# Antibody Fv variants against a Colwelliaceae anti-anti-sigma factor

Target, an anti-anti-sigma factor from Colwelliaceae: MTVSRRISPDGKELVIAIDARFDFSLHQLFRDAYTSITTQDLSYVLDLSKTEYMDSSALGMILLLKDHVQLYAGQLTISKPSETVRKILEIAQFQRLMTIE

Starting Fv, with heavy (HC) and light (LC) chains each numbered sequentially: VH: EVQLLESGGGLVQPGGSLRLSCAASGFIFSDSFMSWVRQAPGKGLEWVSSILVSNGVTYYADSVKGRFTISRDNSKNTLYLQMNSLRAEDTAVYYCARLIFHMKPISVSMDVWGQGTTVTVSS VL: QAVLTQPASLSASPGASASLTCTLRSGINVGDYGIYWYQQKPGSPPQYLLRYYSDSDKQQGSGVPSRFSGSKDASANAGILLISGLQSEDEADYYCMISDFQPIVFGGGTKLTVL

Modelled complex:
């Protein structure tokens, strides 16, 4: 499955995981993972541990998720990006906007 | 079809200001990196500025830092270049271009160019 | 020293081949870069031609004829644009470009004349 989501057992974390390619083809699936969630103060985790490719459209999609998270007073963490994906996020200065672990 | 159309060029005195616009169509503008490139009469191409998917991440050539501001309005599919404190050396055709990002090696290229708009800075 | 150096002009006959060079300055290595090429005809904007990184990692621009190809000369630290079977419409200015993301750096351009 190219985009998956789960809620942690304590209900305080929404995890969205991206397989292999994070590109334009995932627009609708990625939006569908979070747009219906209106929970206040929820922690969002974008799990990139399996993500091997990411492009400029993926950066745009992450910013839209950040806007949604902020609307509901949540927090956004990017989890376990590869060295190459981490460099892309740092070049785009995403560490100024969200936590990258 | 992918199109970029610049506007807002003209004649301006040194020290003046001008705002360029670039209308985009045929692609998802909000997902694209964008750039301005200029070409002085009879000269080569010079990169001016780039902007990522939001107004929060911008880059400038040293020759324009502090004087030019790149911005975008994703709701209007429009890229802007605000040019202040203009100098004779800023006289050029200004092109907007769509950037394509490559991961390996990390780089960008310009796959679509507009037709250009002419800026003349002269007393 | 300029980052990318191109000869100012080059002439070649119709039907022949032209080899346009883009030399990187000392201190950087052509093997580490994708070399991007643009064509510009008088009165027109530049148009993307192709990218060459390696024989297994290259890209032709949309609608660009196969007689345009890219390569590298490692001993000269240069990217190469080869135009075979030259036609009169190939008369244009040709720019090479590299980026290490930002800044974007263009060569000075080569004016190709087809005589």
């Amino acid at each position: 499955m190219t985009v998956s989501r789960r809620i942690s057992p304590d209900g305080k974390e929404l995890v969205i995981a991206i397989d292999a390619r994070f590109d334009f083809s995932l627009h609708q699936l990625f939006r569908d993972a979070y747009t219906s969630i209106t929970t206040q103060d929820l922690s969002y985790v974008l799990d990139l541990s399996k993500t091997e490719y990411m492009d400029s459209s993926a950066l745009g999609m992450i910013l839209l998720l950040k806007d949604h998270v902020q609307l509901y007073a949540g927090q956004l963490t990017i989890s376990k990006p590869s060295e190459t994906v981490r460099k892309i996020l740092e070049i785009a200065q995403f560490q100024r906007l969200m936590t990258i672990e | 079809e992918v199109q970029l159309l610049e506007s807002g060029g003209g004649l301006v005195q040194p020290g003046g200001s001008l705002r360029l616009s670039c209308a985009a169509s045929g692609f998802i503008f909000s997902d694209s990196f964008m750039s301005w490139v200029r070409q002085a009469p009879g000269k080569g191409l010079e990169w001016v500025s780039s902007i990522l998917v939001s107004n929060g991440v911008t880059y400038y050539a040293d020759s324009v830092k502090g004087r030019f501001t790149i911005s975008r309005d994703n709701s209007k599919n429009t890229l802007y270049l605000q040019m202040n404190s203009l100098r004779a050396e800023d006289t050029a055709v200004y092109y907007c271009a769509r950037l394509i990002f490559h991961m390996k090696p990390i780089s960008v290229s310009m796959d679509v160019w507009g037709q250009g708009t002419t800026v003349t800075v002269s007393s | 020293q300029a980052v990318l150096t191109q000869p100012a002009s080059l002439s070649a006959s119709p039907g022949a081949s032209a080899s346009l060079t883009c030399t990187l300055r000392s201190g950087i290595n052509v093997g580490d870069y994708g070399i991007y090429w643009y064509q510009q005809k008088p009165g027109s904007p530049p148009q993307y031609l192709l990218r060459y990184y390696s024989d297994s990692d290259k890209q032709q621009g949309s609608g660009v004829p196969s007689r345009f190809s890219g390569s590298k000369d490692a001993s000269a630290n240069a990217g190469i644009l080869l135009i075979s079977g030259l036609q009169s419409e190939d008369e244009a200015d040709y720019y090479c470009m590299i980026s290490d993301f930002q800044p974007i750096v263009f060569g000075g351009g080569t004016k190709l004349t087809v005589l």

All structures and binding outcomes here are computed predictions, not measurements.

## HC I28S + HC Y59M

Introduced into the starting Fv, the initial baseline, HC I28S + HC Y59M gives a severely compromised predicted affinity. In the baseline, HC I28 rests against target F24, and HC Y59 hydrogen-bonds to the backbone of target I91. The variant cannot be placed reliably. Serine offers less nonpolar surface and methionine lacks a hydroxyl, so either swap could contribute.

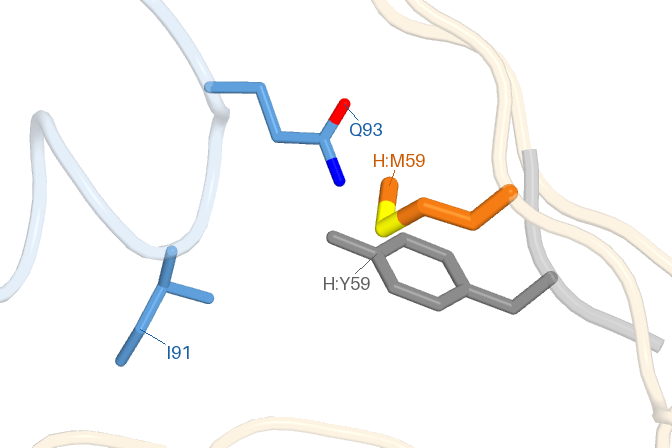
HC Y59M beside target I91 and Q93, with the old side chain gray, the new one orange and target residues blue. The close-ups each come from a single predicted structure, whose polar contacts are dashed; the discussion ignores those that don't recur across predictions.

## HC S32T + HC F33Q + HC Y59W + HC I106K

With these four swaps, predicted binding comes out far weaker than for the baseline. HC S32 originally grazes target S56, HC F33 meets target S56 and L59, and HC I106 meets target K87 and I91. No dependable pose emerges. Lost hydrophobic packing, a positive charge near target K87 and a bulky tryptophan near target I91 are all possible causes.

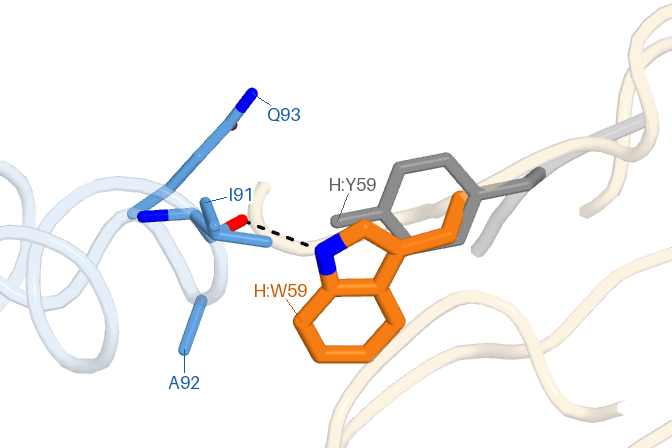
HC Y59W with target I91, A92 and Q93.

## HC S54P + HC F101L + LC N29S + LC D100N

This variant shows a large loss of predicted affinity. In the baseline, HC F101 lies against target I88, HC S54 skims target L63, and neither LC residue makes a lasting contact. The variant's position on the target is uncertain, so contacts cannot identify the responsible swap.

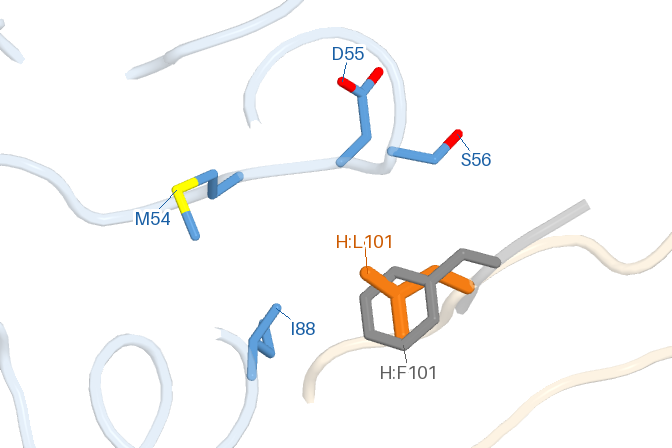
HC F101L with target M54, D55, S56 and I88.

## HC D31M

With HC D31M, the binder is expected to hold the target more tightly. The aspartate in CDR-H1 touches target S57 and hydrogen-bonds through its backbone to target S56. Methionine keeps both interactions and also reaches target F24, G60 and M61. A long nonpolar side chain probably suits this largely hydrophobic helical surface better than a carboxylate, which is costly to bury. This variant becomes the baseline.

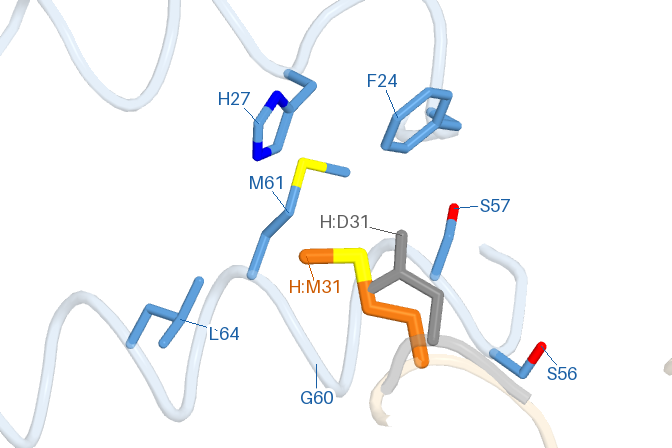
HC D31M with target F24, S56, S57, G60 and M61.

## HC M31F + HC V57I + HC F101L + HC M103F

The computed verdict on this combination is greatly reduced binding. HC F31 adds target H27 and L64 but lacks the hydrogen bond to target S56. HC I57 retains target A92 and Q93, HC L101 retains target D55 and I88, and HC F103 adds target V85 to the methionine's contacts. These largely preserved contacts do not explain so large a loss.

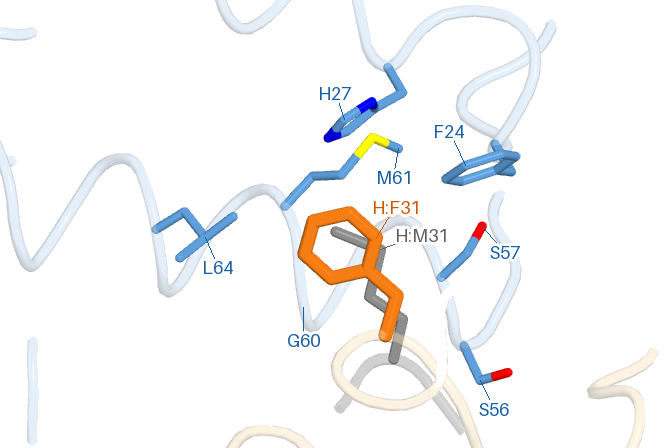
HC M31F with target F24, H27, M61 and L64.

## HC M103F

Introduced alone, HC M103F sharply lowers predicted affinity. HC M103, in CDR-H3, lies between target loop residues E52 and Y53 and target helix residues T84 and I88. With phenylalanine, no convincing complex forms. The site seems to accommodate a flexible chain better than a rigid ring, and this swap could account for the preceding loss too.

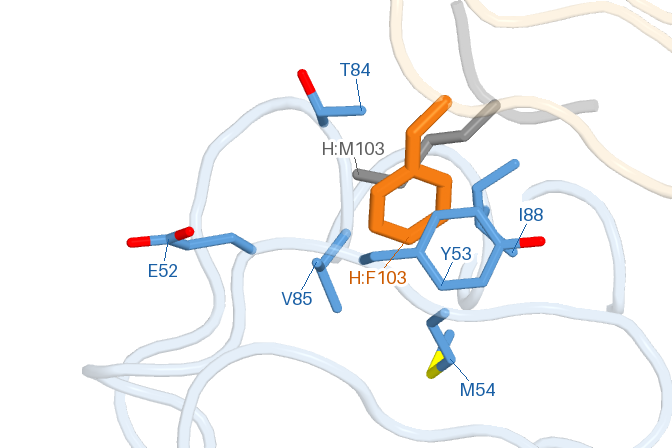
HC M103F with target E52, Y53, T84 and I88.

## HC M31D + HC F101I + HC M103Q + HC I106K

With these swaps, modelled binding comes out much weaker than for the baseline. No reliable pose is found. Aspartate returns to the nonpolar patch around target F24, lysine replaces an isoleucine lying against target T84 and K87, and the other swaps alter side chains covering target I88. Poorly placed charge is a plausible but unisolated cause.

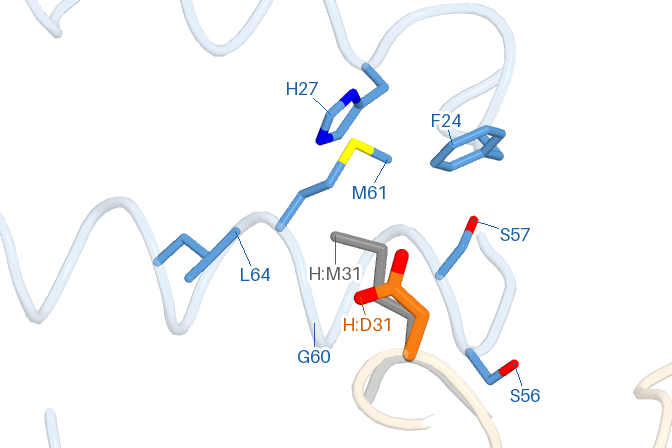
HC M31D near target F24, S57 and M61, with the variant laid onto the earlier design's pose.

## HC M31F + HC S107G

The HC M31F + HC S107G variant shows a gain in predicted affinity. HC F31 keeps the methionine's contacts, including the backbone hydrogen bond to target S56, and extends to target L64. HC position 107 has no stable target contact before or after. Elsewhere, HC Y59 gains packing against target I91, and hydrogen bonds appear between HC N55 and the backbone of target A92, and between the HC F101 backbone and target Y53.

The ring may fill its patch better, and glycine may let CDR-H3 settle, but their effects are not separated. Both swaps enter the baseline.

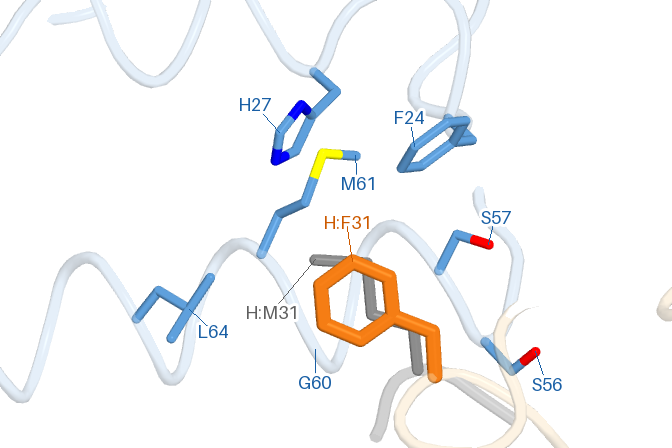
HC M31F with target F24, S56, G60, M61 and L64.

## HC Y59F + HC F101L + LC F101M + LC P103G

With these four swaps, the binder is predicted to grip the target more firmly. HC F59 stays against target I91 without the tyrosine's hydrogen bond. HC L101 keeps target D55 and I88 but gives up target Y53, S56 and L59. LC M101 spans target I88 and I91, where phenylalanine reaches only the latter, and LC position 103 still makes no consistent contact.

Elsewhere, HC M103 gains target E52, LC Q102 gains target I91, and LC D100 loses a salt bridge to target K87. A better nonpolar fit around target I88 and I91 may outweigh the lost polar interactions. All four swaps are carried forward.

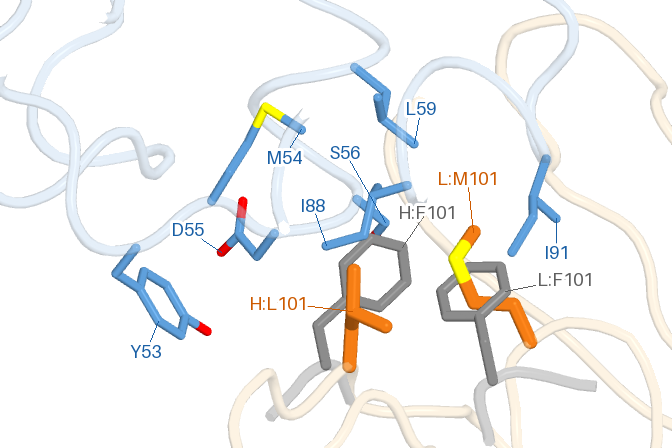
HC F101L and LC F101M with target D55, I88 and I91.

## HC I28E + HC S54H

The predicted verdict on HC I28E + HC S54H is reduced binding. HC E28 still meets target F24, while HC H54 presses against target G60, L63 and L64, a surface the serine only brushes. Placing charge against an aromatic ring, or burying a polar imidazole among leucines, may cost more than the added contact returns.

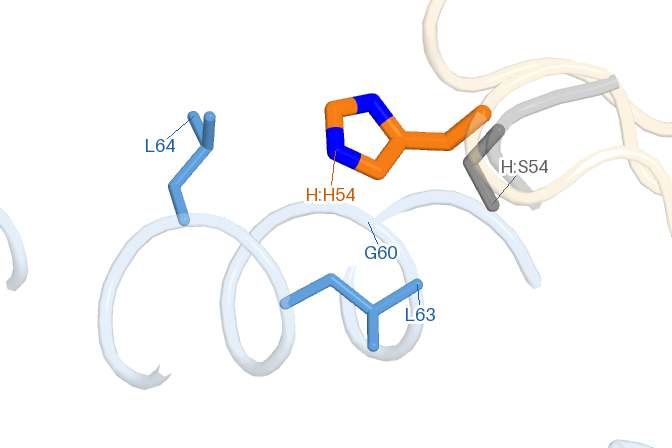
HC S54H with target G60, L63 and L64.

## HC F31Y + HC S32D + HC L52D + HC S54R

Introduced together, these swaps leave predicted affinity severely compromised. In the baseline, HC F31 occupies the patch around target M61, HC L52 contacts target L59 and A92, and the serines make only glancing contact. The variant has no trustworthy pose. Three new charges along a mostly nonpolar surface are a likely burden.

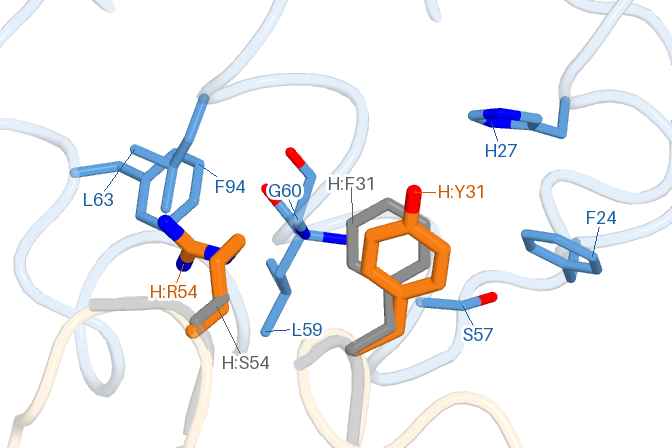
HC F31Y and HC S54R near target F24, H27, L63 and F94, with the variant laid onto the earlier design's pose.

## HC L52N

With HC L52N, computed binding comes out far weaker than for the baseline. Leucine in CDR-H2 bridges target L59 and A92, whereas asparagine scarcely reaches the latter. HC N55 loses its packing with target L63 and HC F59 with target I91, although HC F33 gains target S56 and L59. Since asparagine is only somewhat smaller, the result suggests that this position needs hydrophobic character.

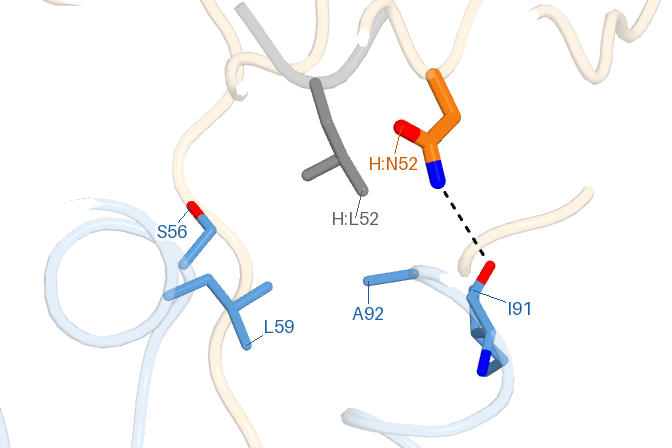
HC L52N with target S56, L59, I91 and A92.

## HC I106M

The HC I106M variant is roughly at parity with the baseline in predicted affinity. Methionine keeps target K87 and I88 and trades target T84 for I91, while HC M103 loses target E52 and M54. One aliphatic side chain apparently substitutes for another here without net benefit. The baseline retains isoleucine.

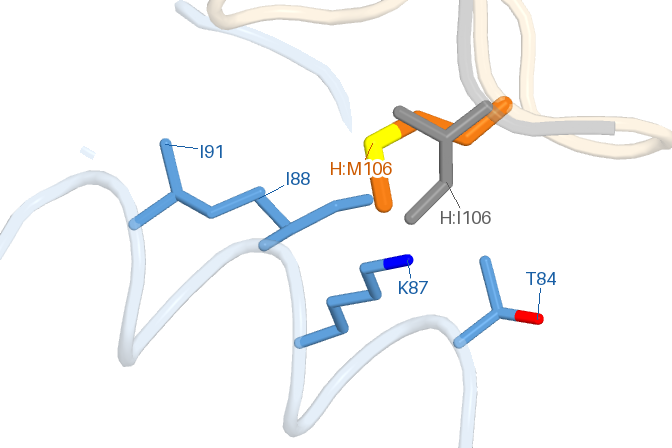
HC I106M with target T84, K87, I88 and I91.

## HC F59Y + LC M101F

With HC F59Y + LC M101F, the binder is expected to hold the target less tightly. HC Y59 regains its hydrogen bond to the backbone of target I91, and LC F101 touches target I88 and I91 as methionine does. The contacts do not explain the decline, but at least one of these two starting residues appears less suitable than its replacement.

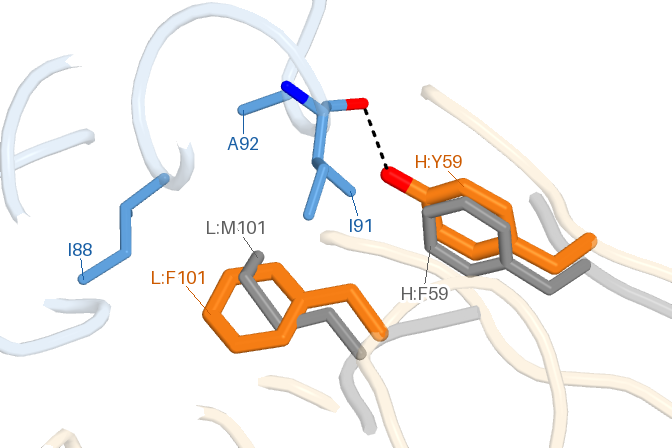
LC M101F and HC F59Y with target I88, I91 and A92.

## HC N55T + HC M103Q + LC M101L + LC G103S

The modelled verdict on this set is reduced binding. HC T55 keeps target L63 and adds target F94, but loses the hydrogen bond to the backbone of target A92. HC Q103 loses target E52 and bonds to the backbone of target M54. Contacts at both LC positions are unchanged, while HC F31 gains a backbone hydrogen bond with target S57 and HC V57 reaches target A92. Losing the asparagine's bond or burying the glutamine's amide may outweigh these additions.

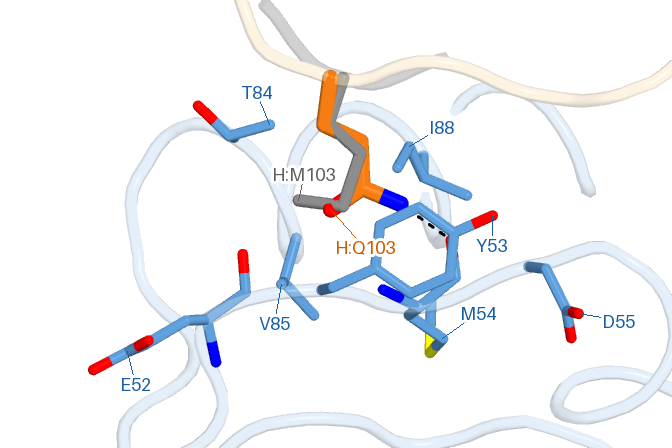
HC M103Q with target E52, Y53, M54, T84 and I88.

## HC V57L + LC M101F

Introduced into the baseline, HC V57L + LC M101F lowers predicted affinity. HC L57 touches target A92 as well as Q93, while LC F101 keeps target I91 but loses I88. HC L52, HC F59 and HC M103 lose target A92, I91 and E52, respectively. The larger leucine may displace its neighbours, although LC M101F, now present in two variants predicted to be weaker, is also suspect.

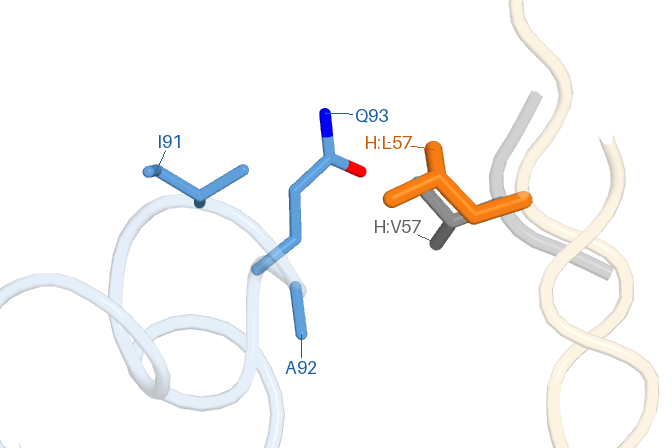
HC V57L with target I91, A92 and Q93.

## HC S54P + HC F59Y + LC D100N + LC Q102F

With these swaps, predicted binding comes out much weaker than for the baseline. HC P54 reaches target L59, L63 and F94, and HC Y59 exchanges packing against target I91 for a bond to its backbone. LC F102 loses the glutamine's contact with target I91, and LC position 100 remains uninvolved. Despite new contacts for HC F33 and HC L52, the packing of HC L52, HC N55 and LC M101 with target L59, L63 and I88, respectively, disappears. Proline may reshape CDR-H2, but its effect is not isolated.

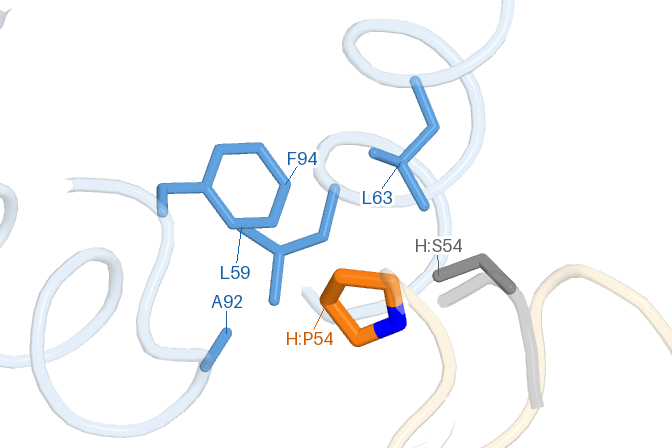
HC S54P near target L59, L63, A92 and F94, with the old binder laid onto the new pose.

## HC F31Y + HC L52F

The HC F31Y + HC L52F variant shows a loss of predicted affinity. HC Y31 keeps the phenylalanine's contacts and adds a hydrogen bond to target H27. HC F52 keeps target A92 but loses L59. The ring may fit poorly in the leucine's space, or the new hydroxyl may cost more to bury than its bond repays. Neither swap is kept.

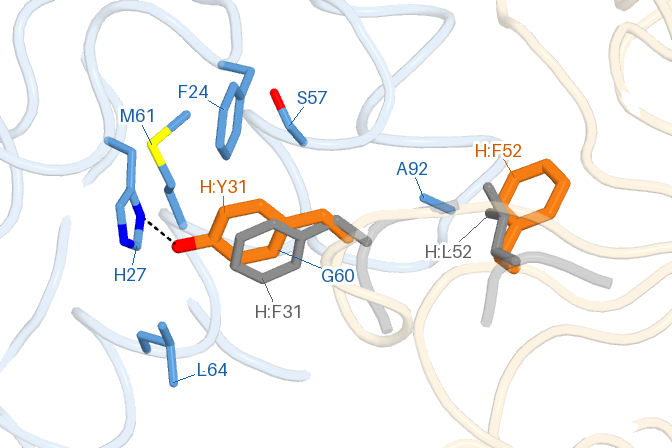
HC F31Y and HC L52F with target F24, H27, M61 and A92.

## The best design and what the target favors

The best design comes from the HC Y59F + HC F101L + LC F101M + LC P103G variant and also carries HC D31F + HC S107G relative to the start. It is predicted to bind far better than the starting Fv, with a confidently modelled interface.

Final sequence: VH: EVQLLESGGGLVQPGGSLRLSCAASGFIFSFSFMSWVRQAPGKGLEWVSSILVSNGVTFYADSVKGRFTISRDNSKNTLYLQMNSLRAEDTAVYYCARLILHMKPIGVSMDVWGQGTTVTVSS VL: QAVLTQPASLSASPGASASLTCTLRSGINVGDYGIYWYQQKPGSPPQYLLRYYSDSDKQQGSGVPSRFSGSKDASANAGILLISGLQSEDEADYYCMISDMQGIVFGGGTKLTVL

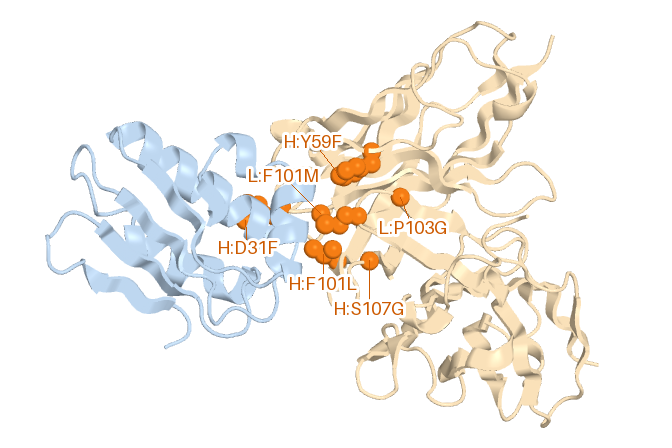
The final complex, with the target pale blue, the binder pale orange and side chains that differ from the start as orange spheres.

The predictions favor well-fitted nonpolar side chains over the target's helices. HC position 31 does best with a large hydrophobic residue, methionine or, alongside HC G107, phenylalanine, covering target F24, G60 and M61 with HC I28 beside it. HC position 52 favors leucine between target L59 and A92, and HC position 103 favors flexible methionine between target Y53 and I88.

Around target I88 and I91, the preferred set is HC F59, HC L101, LC M101 and LC Q102, though their individual shares are unresolved. HC position 106 accepts isoleucine or methionine. HC V57 rests against target Q93, and HC N55 supplies a hydrogen bond to the backbone of target A92.

Single swaps argue against aspartate at HC 31, asparagine at HC 52 and phenylalanine at HC 103. Combined swaps suggest, less firmly, avoiding new charges along the interface, proline at HC 54 and phenylalanine at LC 101. Extra contacts or hydrogen bonds alone do not reliably improve predicted binding.